User: How can an antibody grip a site that mixes exposed aromatic rings, positively charged arginines and loop backbone needing hydrogen-bond partners? The target is a RelE/ParE family toxin from a type II toxin-antitoxin system of Candidatus Aeolococcaceae.

Target sequence: MRLLWSERALVDLGRAAEWSISQAEAVVNAMTWMAETGFSLGRHVAGAEDLYWPAPPLGVFYRVESETMHVLRVIDVRRRREPW

Starting antibody Fv: VH: EVQLQESGPGLVKPSQSLSLTCTVTGYSITGEGEWNWLRQLPGNKLEWMGYILSDGSAYYNPSLKRRISITRDTSKNQFFLQLNSVTTEDTATYYCARFNVIHPEEGSYWGQGTSVTVSS VL: DIQMTQTTSSLSASLGDRVTISCRASQDIFNLLNWYQQKPDGTVKLLIYYASTLQSGVPSRFSGSGSGTDYSLTISNLDQDDIATYFCQQGVVEPLTFGGGTKLEIK

The two are predicted to dock like this:
Amino acid sequence: MRLLWSERALVDLGRAAEWSISQAEAVVNAMTWMAETGFSLGRHVAGAEDLYWPAPPLGVFYRVESETMHVLRVIDVRRRREPW
Amino acid sequence: EVQLQESGPGLVKPSQSLSLTCTVTGYSITGEGEWNWLRQLPGNKLEWMGYILSDGSAYYNPSLKRRISITRDTSKNQFFLQLNSVTTEDTATYYCARFNVIHPEEGSYWGQGTSVTVSS
Amino acid sequence: DIQMTQTTSSLSASLGDRVTISCRASQDIFNLLNWYQQKPDGTVKLLIYYASTLQSGVPSRFSGSGSGTDYSLTISNLDQDDIATYFCQQGVVEPLTFGGGTKLEIK
Repeated sequence: MRLLWSERALVDLGRAAEWSISQAEAVVNAMTWMAETGFSLGRHVAGAEDLYWPAPPLGVFYRVESETMHVLRVIDVRRRREPW
Repeated sequence: EVQLQESGPGLVKPSQSLSLTCTVTGYSITGEGEWNWLRQLPGNKLEWMGYILSDGSAYYNPSLKRRISITRDTSKNQFFLQLNSVTTEDTATYYCARFNVIHPEEGSYWGQGTSVTVSS
Repeated sequence: DIQMTQTTSSLSASLGDRVTISCRASQDIFNLLNWYQQKPDGTVKLLIYYASTLQSGVPSRFSGSGSGTDYSLTISNLDQDDIATYFCQQGVVEPLTFGGGTKLEIK
């Protein structure tokens, strides 16, 4: 499965890396693993097609369309009370 | 504090529908979180049945697909389980629960459970 | 589906003991594992989330550990109030799934 990062998700990831490179890397590794194995492990949180993967203290919003996993957002759950 | 309470009939005949109500106090069911139905089958077997989300969309365990419906009435702050075409294998204790996958530190709140027997 | 396995269905120990309850996932769940306590009256309480993070209000004699597919709940200094059935649960992939439970009795 192909892994694509939205421009917004890349900015989010860069902001996370400013305070923790290792936690930003953990997000990349988890999403890469899911894409490479073809296992989407997230679950619905709001809306029909969006999936959520917890990578505490970060959370990942993404979609799967056929052969592509699209990362939409990487949030810091300590700072936000809503999914994105 | 969020409190959940299950209600409904304790005895249902085979081939009929099981209908349960979860009454929620202390938090709006349109708030953040997932509003779940679960059941405990004989032998301590906990099964997630499905949930309804804050926007009203519902998702179900594939094992119960086409028999289950989860709906809500936001004006009464209640959500509902309907399980169609029941058999004796649906005899269980049924729970409603609120989880929050984004903010698990908010806790997990379960009703006290209601026993349902499917018997002729 | 991710299957969760607790191979020990019941466990008997003495007051003050330390016990460890094991849980295994059918695939890597990345520490996204909950532990629940179900008391004999049926009430259910979250003890631990994210494999090792203690829920607010839970005594520190409860602890969680593990990674990948193998996880454990440890209860130290066992107390009469710990008579319960303990369930692990992965809560991040639909369908949500639970282990079969480990019933703890104190002799």

Advisor: It has to match oily and polar patches that lie side by side. All structures and outcomes here are computed rather than measured, so real binding may differ. HC and LC mark the antibody's heavy and light chains, each numbered sequentially, and residues without a chain label belong to the target. Each mutant is compared with the parent sequence, meaning the best design so far.

User: True or false: relative to the starting design, HC Ser108→Ala would favor binding.

Advisor: False; predicted binding is essentially unaffected. Neither side chain at this CDR-H3 position keeps contact with the target, so the hydroxyl probably has little to offer. The parent sequence stays as it is.

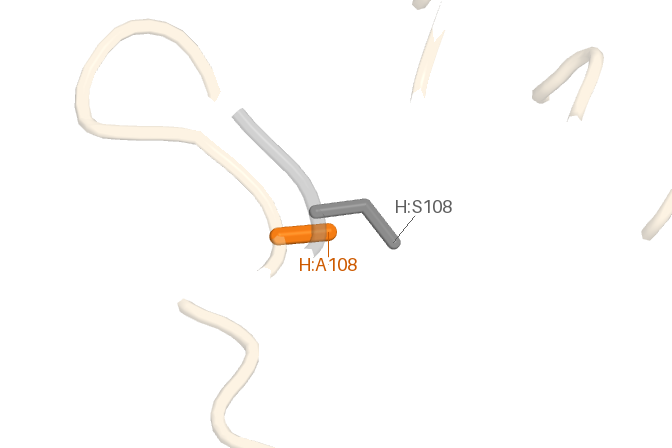
HC Ser108→Ala, with the old side chain gray and the new one orange; target residues, blue in other close-ups, are too distant to appear. The close-ups each come from a single predicted structure, whose polar contacts are dashed; some don't hold up in repeat predictions, and the text doesn't count them.

User: Could HC Val101→His, LC Leu32→Asn and LC Val93→Thr together give a tighter hold?

Advisor: No, the modelled hold stays similar, and the set is not kept. In CDR-H3, histidine lies against Arg43 and Tyr52 as valine does. LC Asn32 keeps Pro54 but loses Trp53, while LC Thr93 adds hydrogen bonding to the Leu41 backbone. Gains and losses may cancel, but this mutant cannot separate them.

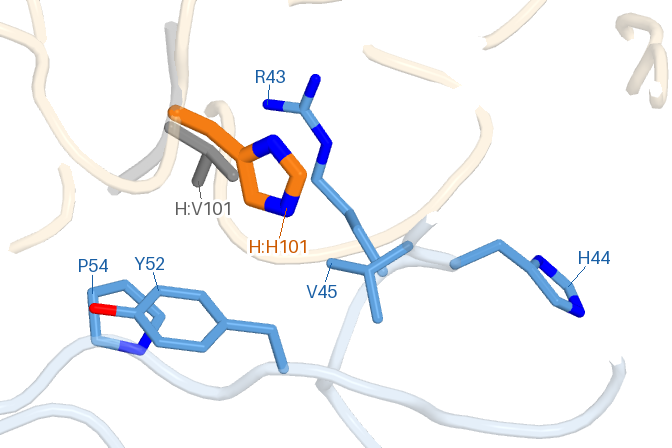
HC Val101→His beside target Arg43, His44, Val45, Tyr52 and Pro54.

User: Is the mutant with HC Ser57→Lys, LC Gln27→Val and LC Asp28→Pro an improvement or a regression?

Advisor: A predicted improvement, and it becomes the parent sequence. In CDR-L1, a glutamine that only grazes the target gives way to a valine resting on Phe39, and proline meets Trp33 where aspartate has no lasting contact. HC position 57 stays unengaged. Matching nonpolar side chains to aromatic rings plausibly helps, though no single mutation can take the credit.

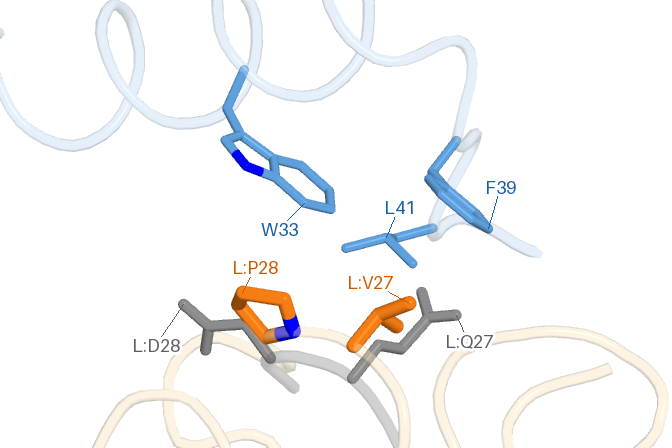
LC Gln27→Val and LC Asp28→Pro near target Trp33, Phe39 and Leu41.

User: Does HC Leu53→Tyr render the antibody less effective at binding?

Advisor: Yes, far less effective in the prediction. This CDR-H2 leucine nestles against His44, Val45 and Ala46. Tyrosine touches only Val45, and its new hydrogen bond to that residue's backbone apparently cannot make up for the lost fit.

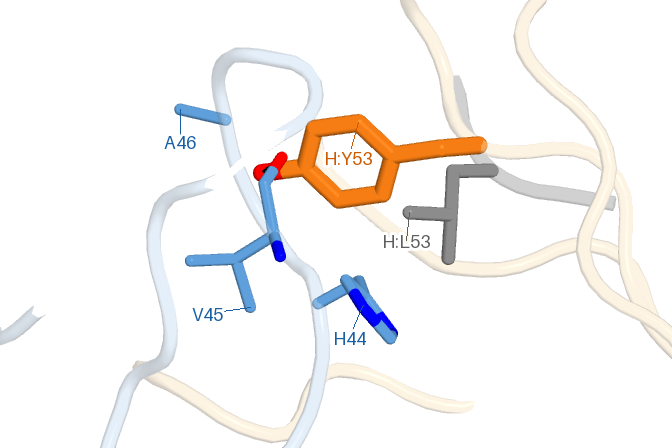
HC Leu53→Tyr beside target His44, Val45 and Ala46.

User: Would the HC Asp55→Gln mutant bind less well than the parent sequence?

Advisor: Yes, it is expected to bind less well. The CDR-H2 aspartate touches Ala46 and hydrogen-bonds to the Gly47 backbone. Glutamine bonds to the Ala46 backbone instead, and CDR-H3 loses contacts with Val77. The longer, neutral side chain may shift how the heavy chain sits.

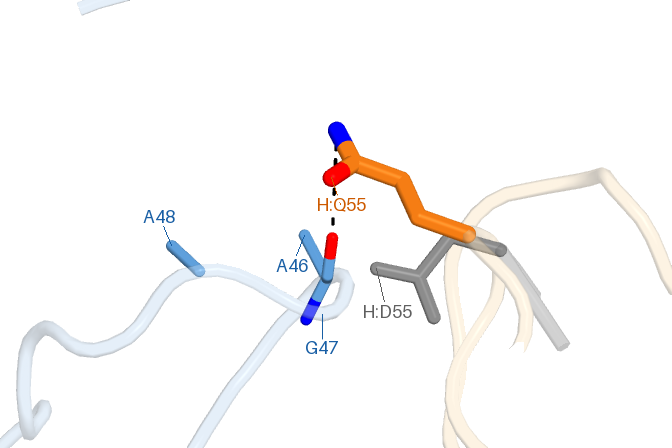
HC Asp55→Gln with target Ala46, Gly47 and Ala48.

User: My colleague thinks HC Leu53→Phe binds more poorly than the parent sequence. Is that true?

Advisor: Yes, the prediction agrees. Phenylalanine keeps leucine's contacts with His44, Val45 and Ala46, which may be why it costs less than tyrosine. However, HC Asp55 loses Ala46 and CDR-H3 loses contacts with Val77, suggesting that the ring fits at the expense of other residues.

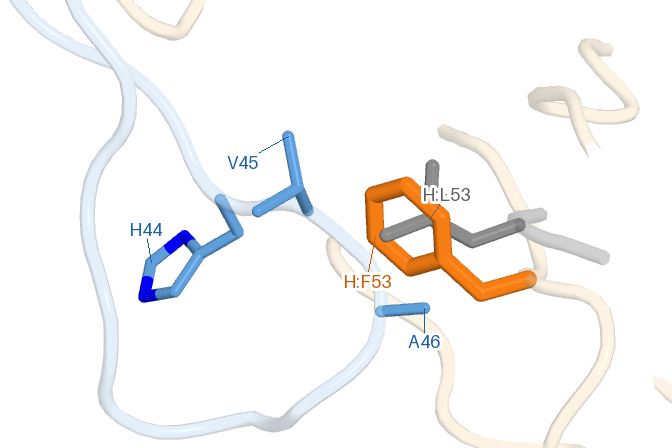
HC Leu53→Phe next to target His44, Val45 and Ala46.

User: True or false: LC Leu96→Thr would favor binding.

Advisor: False; it strongly disfavors computed binding. The CDR-L3 leucine reaches Arg43, whereas threonine makes no lasting target contact, and HC Tyr51 also stops resting on that arginine. Arginine has a hydrocarbon stem beneath its charged tip, which a short polar side chain is probably ill suited to cover.

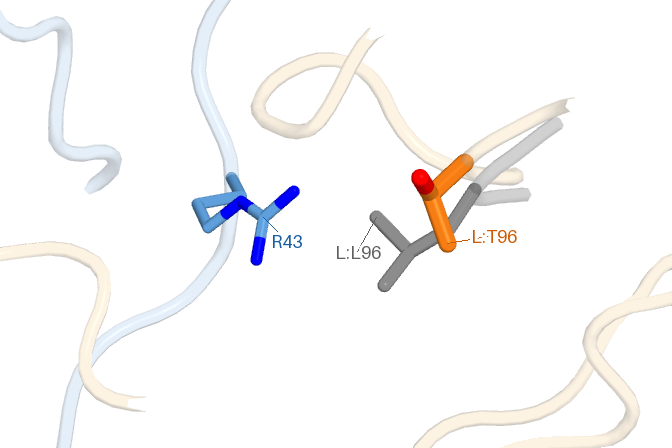
LC Leu96→Thr and target Arg43.

User: Could HC Leu53→Ile give a tighter hold?

Advisor: No, the predicted hold is much looser. Isoleucine retains only Val45, and neighboring HC Asp55 loses both Ala46 and its bond to Gly47. The two isomers are the same size, so branching nearer the backbone is the likely problem.

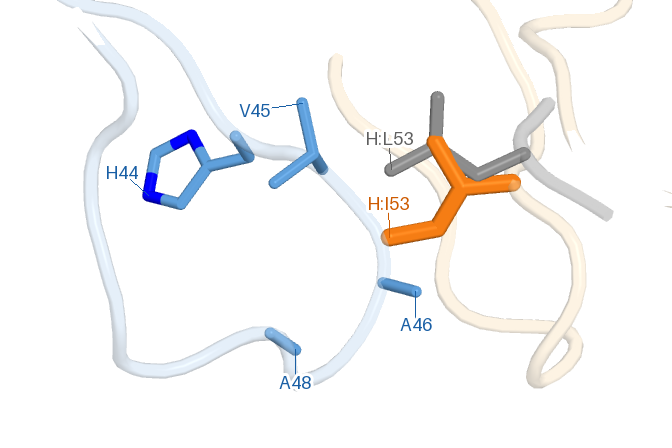
HC Leu53→Ile among target His44, Val45, Ala46 and Ala48.

User: In terms of binding, is HC Tyr51→Trp an improvement or a regression?

Advisor: A large regression, as modelled. Either ring at this CDR-H2 position lies against Arg43, but with tryptophan, CDR-H3 gives up contacts with Tyr52 and Val77 while gaining a hydrogen bond to Arg81. The larger ring may nudge that loop out of place.

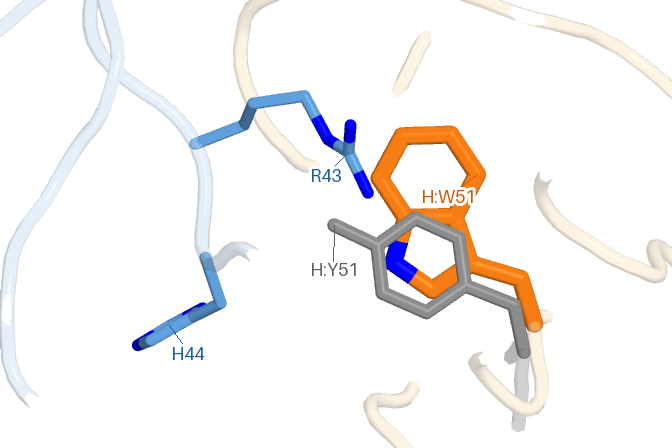
HC Tyr51→Trp beside target Arg43 and His44.

User: Do HC Glu34→Met, LC Pro28→Arg and LC Phe30→Tyr together make the antibody less effective?

Advisor: Yes, predicted binding is far weaker. In the parent sequence, HC Glu34 forms a salt bridge with Arg43, LC Pro28 meets Trp33, and LC Phe30 sits among Ala30, Trp33, Leu41 and Trp53. The mutant cannot be placed reliably, so its contacts are unknown. Losing the charge pair and disturbing the aromatic patch are both plausible causes.

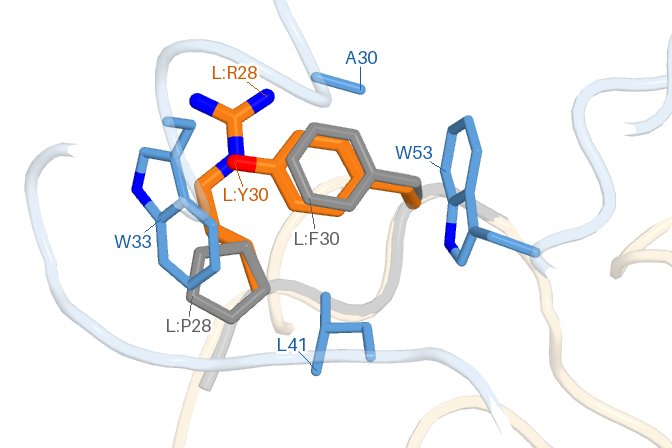
LC Phe30→Tyr and LC Pro28→Arg, overlaid on the parent's pose, with target Ala30, Trp33, Leu41 and Trp53.

User: Would a mutant with HC Asp55→His, HC Glu105→Ile and LC Glu94→Lys bind less well?

Advisor: Yes, far less well by prediction, with no dependable binding geometry. In the parent sequence, LC Glu94 lies against Arg43 and hydrogen-bonds to His44, HC Asp55 bonds to Gly47, and HC Glu105 has no regular partner. Lysine near Arg43 could be repelled, but the blame cannot be assigned to one mutation.

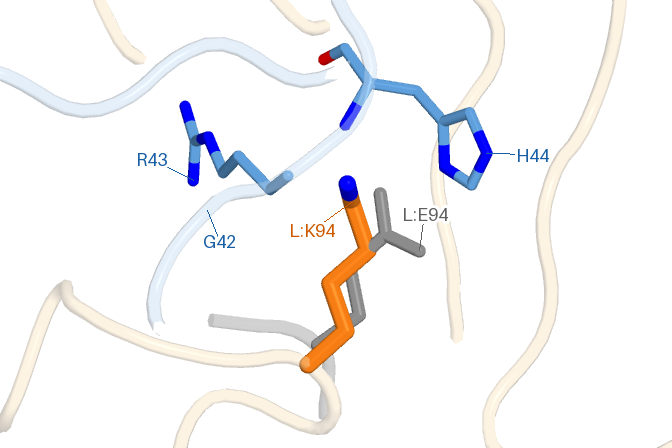
LC Glu94→Lys, overlaid on the parent's pose, with target Gly42, Arg43 and His44.

User: My colleague expects LC Leu96→Ser to bind more poorly. Do you agree?

Advisor: Yes, computed binding is poorer. Like threonine, serine fails to reach Arg43, and here LC Phe30 and LC Val93 also come away from Leu41. The contacts do not clearly explain why serine costs less than threonine.

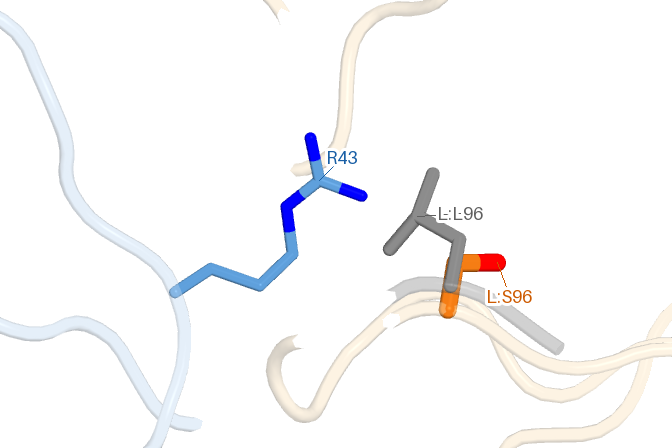
LC Leu96→Ser and target Arg43.

User: True or false: LC Leu32→Asn on its own would favor binding.

Advisor: True in the prediction, and it joins the parent sequence. This CDR-L1 position trades nonpolar contact with Trp53 and Pro54 for a hydrogen bond to the Pro54 backbone, which plausibly suits a small amide. Elsewhere, HC Tyr51 gains a hydrogen bond to Arg43 and HC Glu32 reaches Arg81, although LC Leu96 slips off Arg43. The earlier combination containing this mutation shows no gain, so its companions or the different parent may mask the benefit.

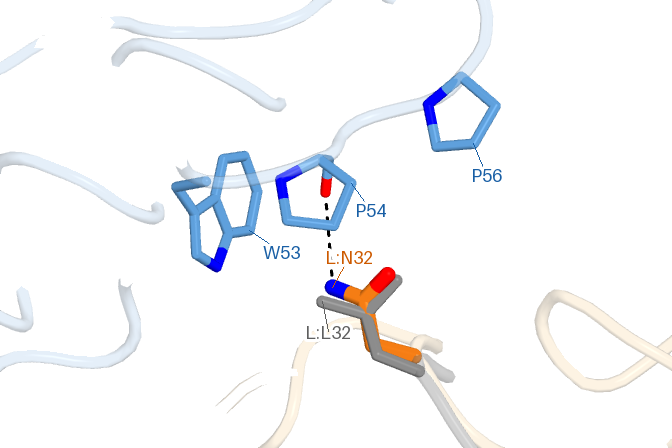
LC Leu32→Asn near target Trp53, Pro54 and Pro56.

User: Could reverting with LC Pro28→Asp tighten the hold?

Advisor: No, the modelled hold is looser, so proline stays. Aspartate also touches Trp33, and HC Lys57 gains a salt bridge with Glu49, but HC Glu32 leaves Arg81. This mutant isolates a contribution from proline, perhaps because it stiffens the loop or suits an aromatic face better than a charge does.

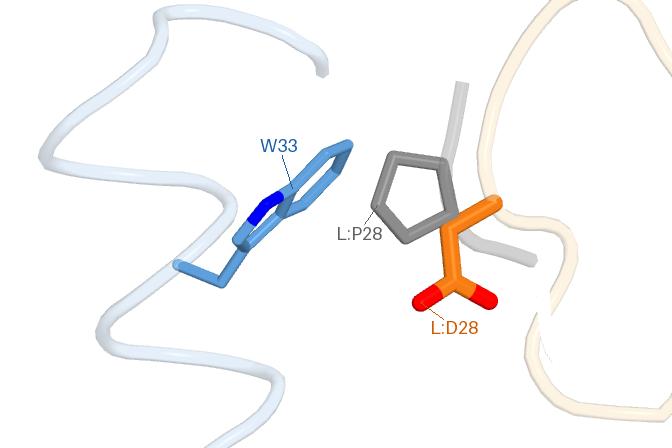
LC Pro28→Asp beside target Trp33.

User: Is LC Gly91→Asp an improvement or a regression over the parent sequence?

Advisor: An improvement in predicted binding, and it is carried forward. Both residues hydrogen-bond to Arg43 through their own backbone. Nearby in CDR-L3, LC Val93 gains Phe39 and LC Glu94 gains a backbone bond to Gly42, while CDR-L1 loses contacts with Phe39 and Leu41. Aspartate may settle the loop or complement the arginine's charge, though it forms no salt bridge in the model.

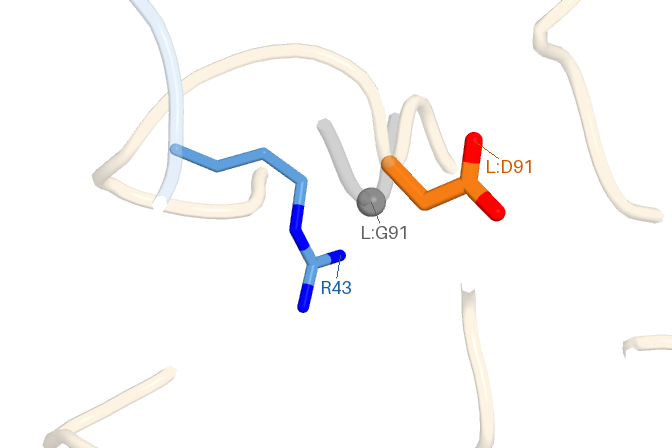
LC Gly91→Asp and target Arg43.

User: Does LC Phe30→Val render the antibody less effective?

Advisor: Yes, it is expected to bind far less effectively. The CDR-L1 phenylalanine spans Asn29, Ala30, Trp33 and Trp53, while valine reaches only Trp53. It seems too small to bridge the target's helix and strand.

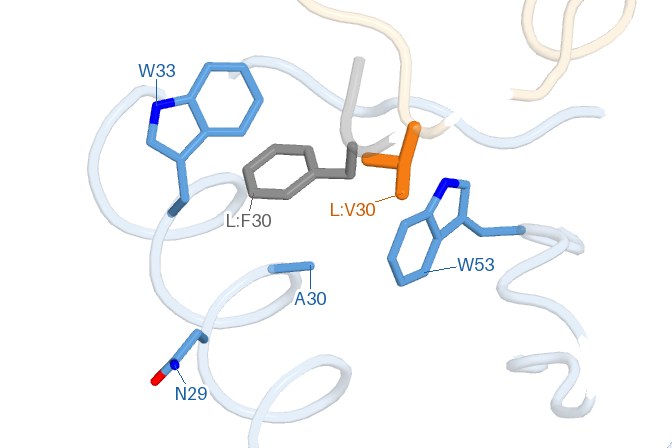
LC Phe30→Val with target Asn29, Ala30, Trp33 and Trp53.

User: Would LC Asn32→Phe bind less well than the parent sequence?

Advisor: Yes, far less well, as computed. Phenylalanine touches Trp53, Pro54 and Pro56 but forfeits the hydrogen bond to Pro54, and the heavy chain loses contacts with Arg43, Ala46 and Pro54. Since asparagine also outperforms leucine, this spot appears to favor a compact polar group over hydrophobic bulk.

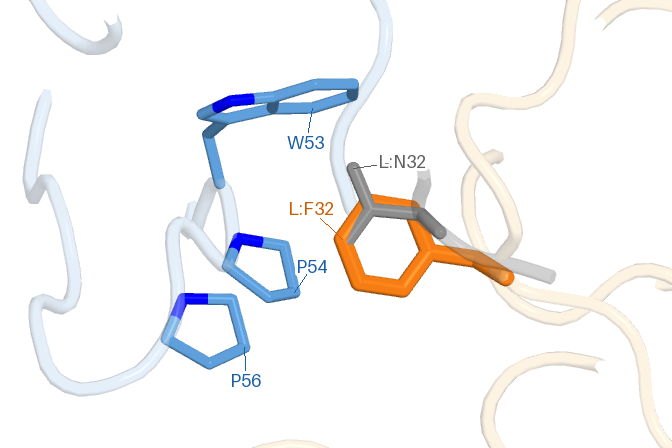
LC Asn32→Phe near target Trp53, Pro54 and Pro56.

User: Which design comes out best overall?

Advisor: The one carrying HC Ser57→Lys with LC Gln27→Val, LC Asp28→Pro, LC Leu32→Asn and LC Gly91→Asp. It is predicted to bind far better than the start, and its interface is modelled with confidence.

Final sequence: VH: EVQLQESGPGLVKPSQSLSLTCTVTGYSITGEGEWNWLRQLPGNKLEWMGYILSDGKAYYNPSLKRRISITRDTSKNQFFLQLNSVTTEDTATYYCARFNVIHPEEGSYWGQGTSVTVSS VL: DIQMTQTTSSLSASLGDRVTISCRASVPIFNNLNWYQQKPDGTVKLLIYYASTLQSGVPSRFSGSGSGTDYSLTISNLDQDDIATYFCQQDVVEPLTFGGGTKLEIK

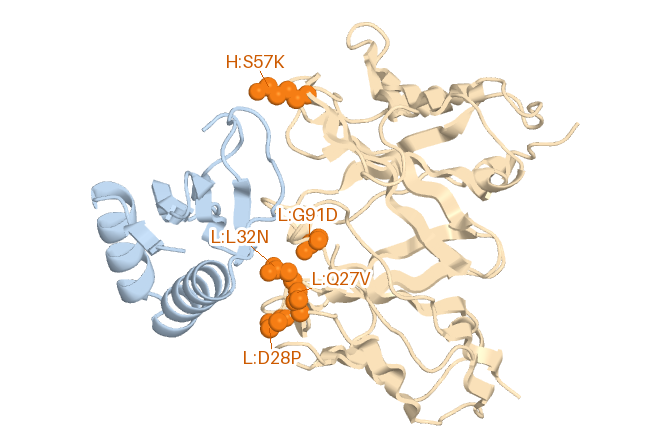
The final complex, with the target pale blue, the antibody pale orange and the side chains that differ from the start as orange spheres.

User: What does this target want from a binder?

Advisor: Around Arg43 and His44, the predictions favor acidic partners: HC Glu34 for the salt bridge, LC Glu94 for hydrogen bonds, and LC Asp91 alongside. Only the last is tested alone. They also prefer tyrosine to tryptophan at HC 51, and leucine to small polar residues at LC 96, although that leucine's contact with Arg43 does not persist in the final design.

Along His44 to Gly47, shape seems decisive, with leucine favored at HC 53 and a short aspartate at HC 55. The patch around Trp33 and Trp53 favors proline at LC 28 and a broad phenylalanine ring at LC 30, while the Pro54 backbone favors asparagine at LC 32. HC Val101, HC Ile102 and HC His103 extend the modelled interface over Tyr52, Val77 and Arg81, though their individual worth is untested.

The predictions argue against aromatic rings or isoleucine at HC 53, glutamine at HC 55, a small side chain at LC 30, hydrophobic bulk at LC 32, and combinations that strip acids from around Arg43. They favor side chains that fit locally while leaving the other loops seated.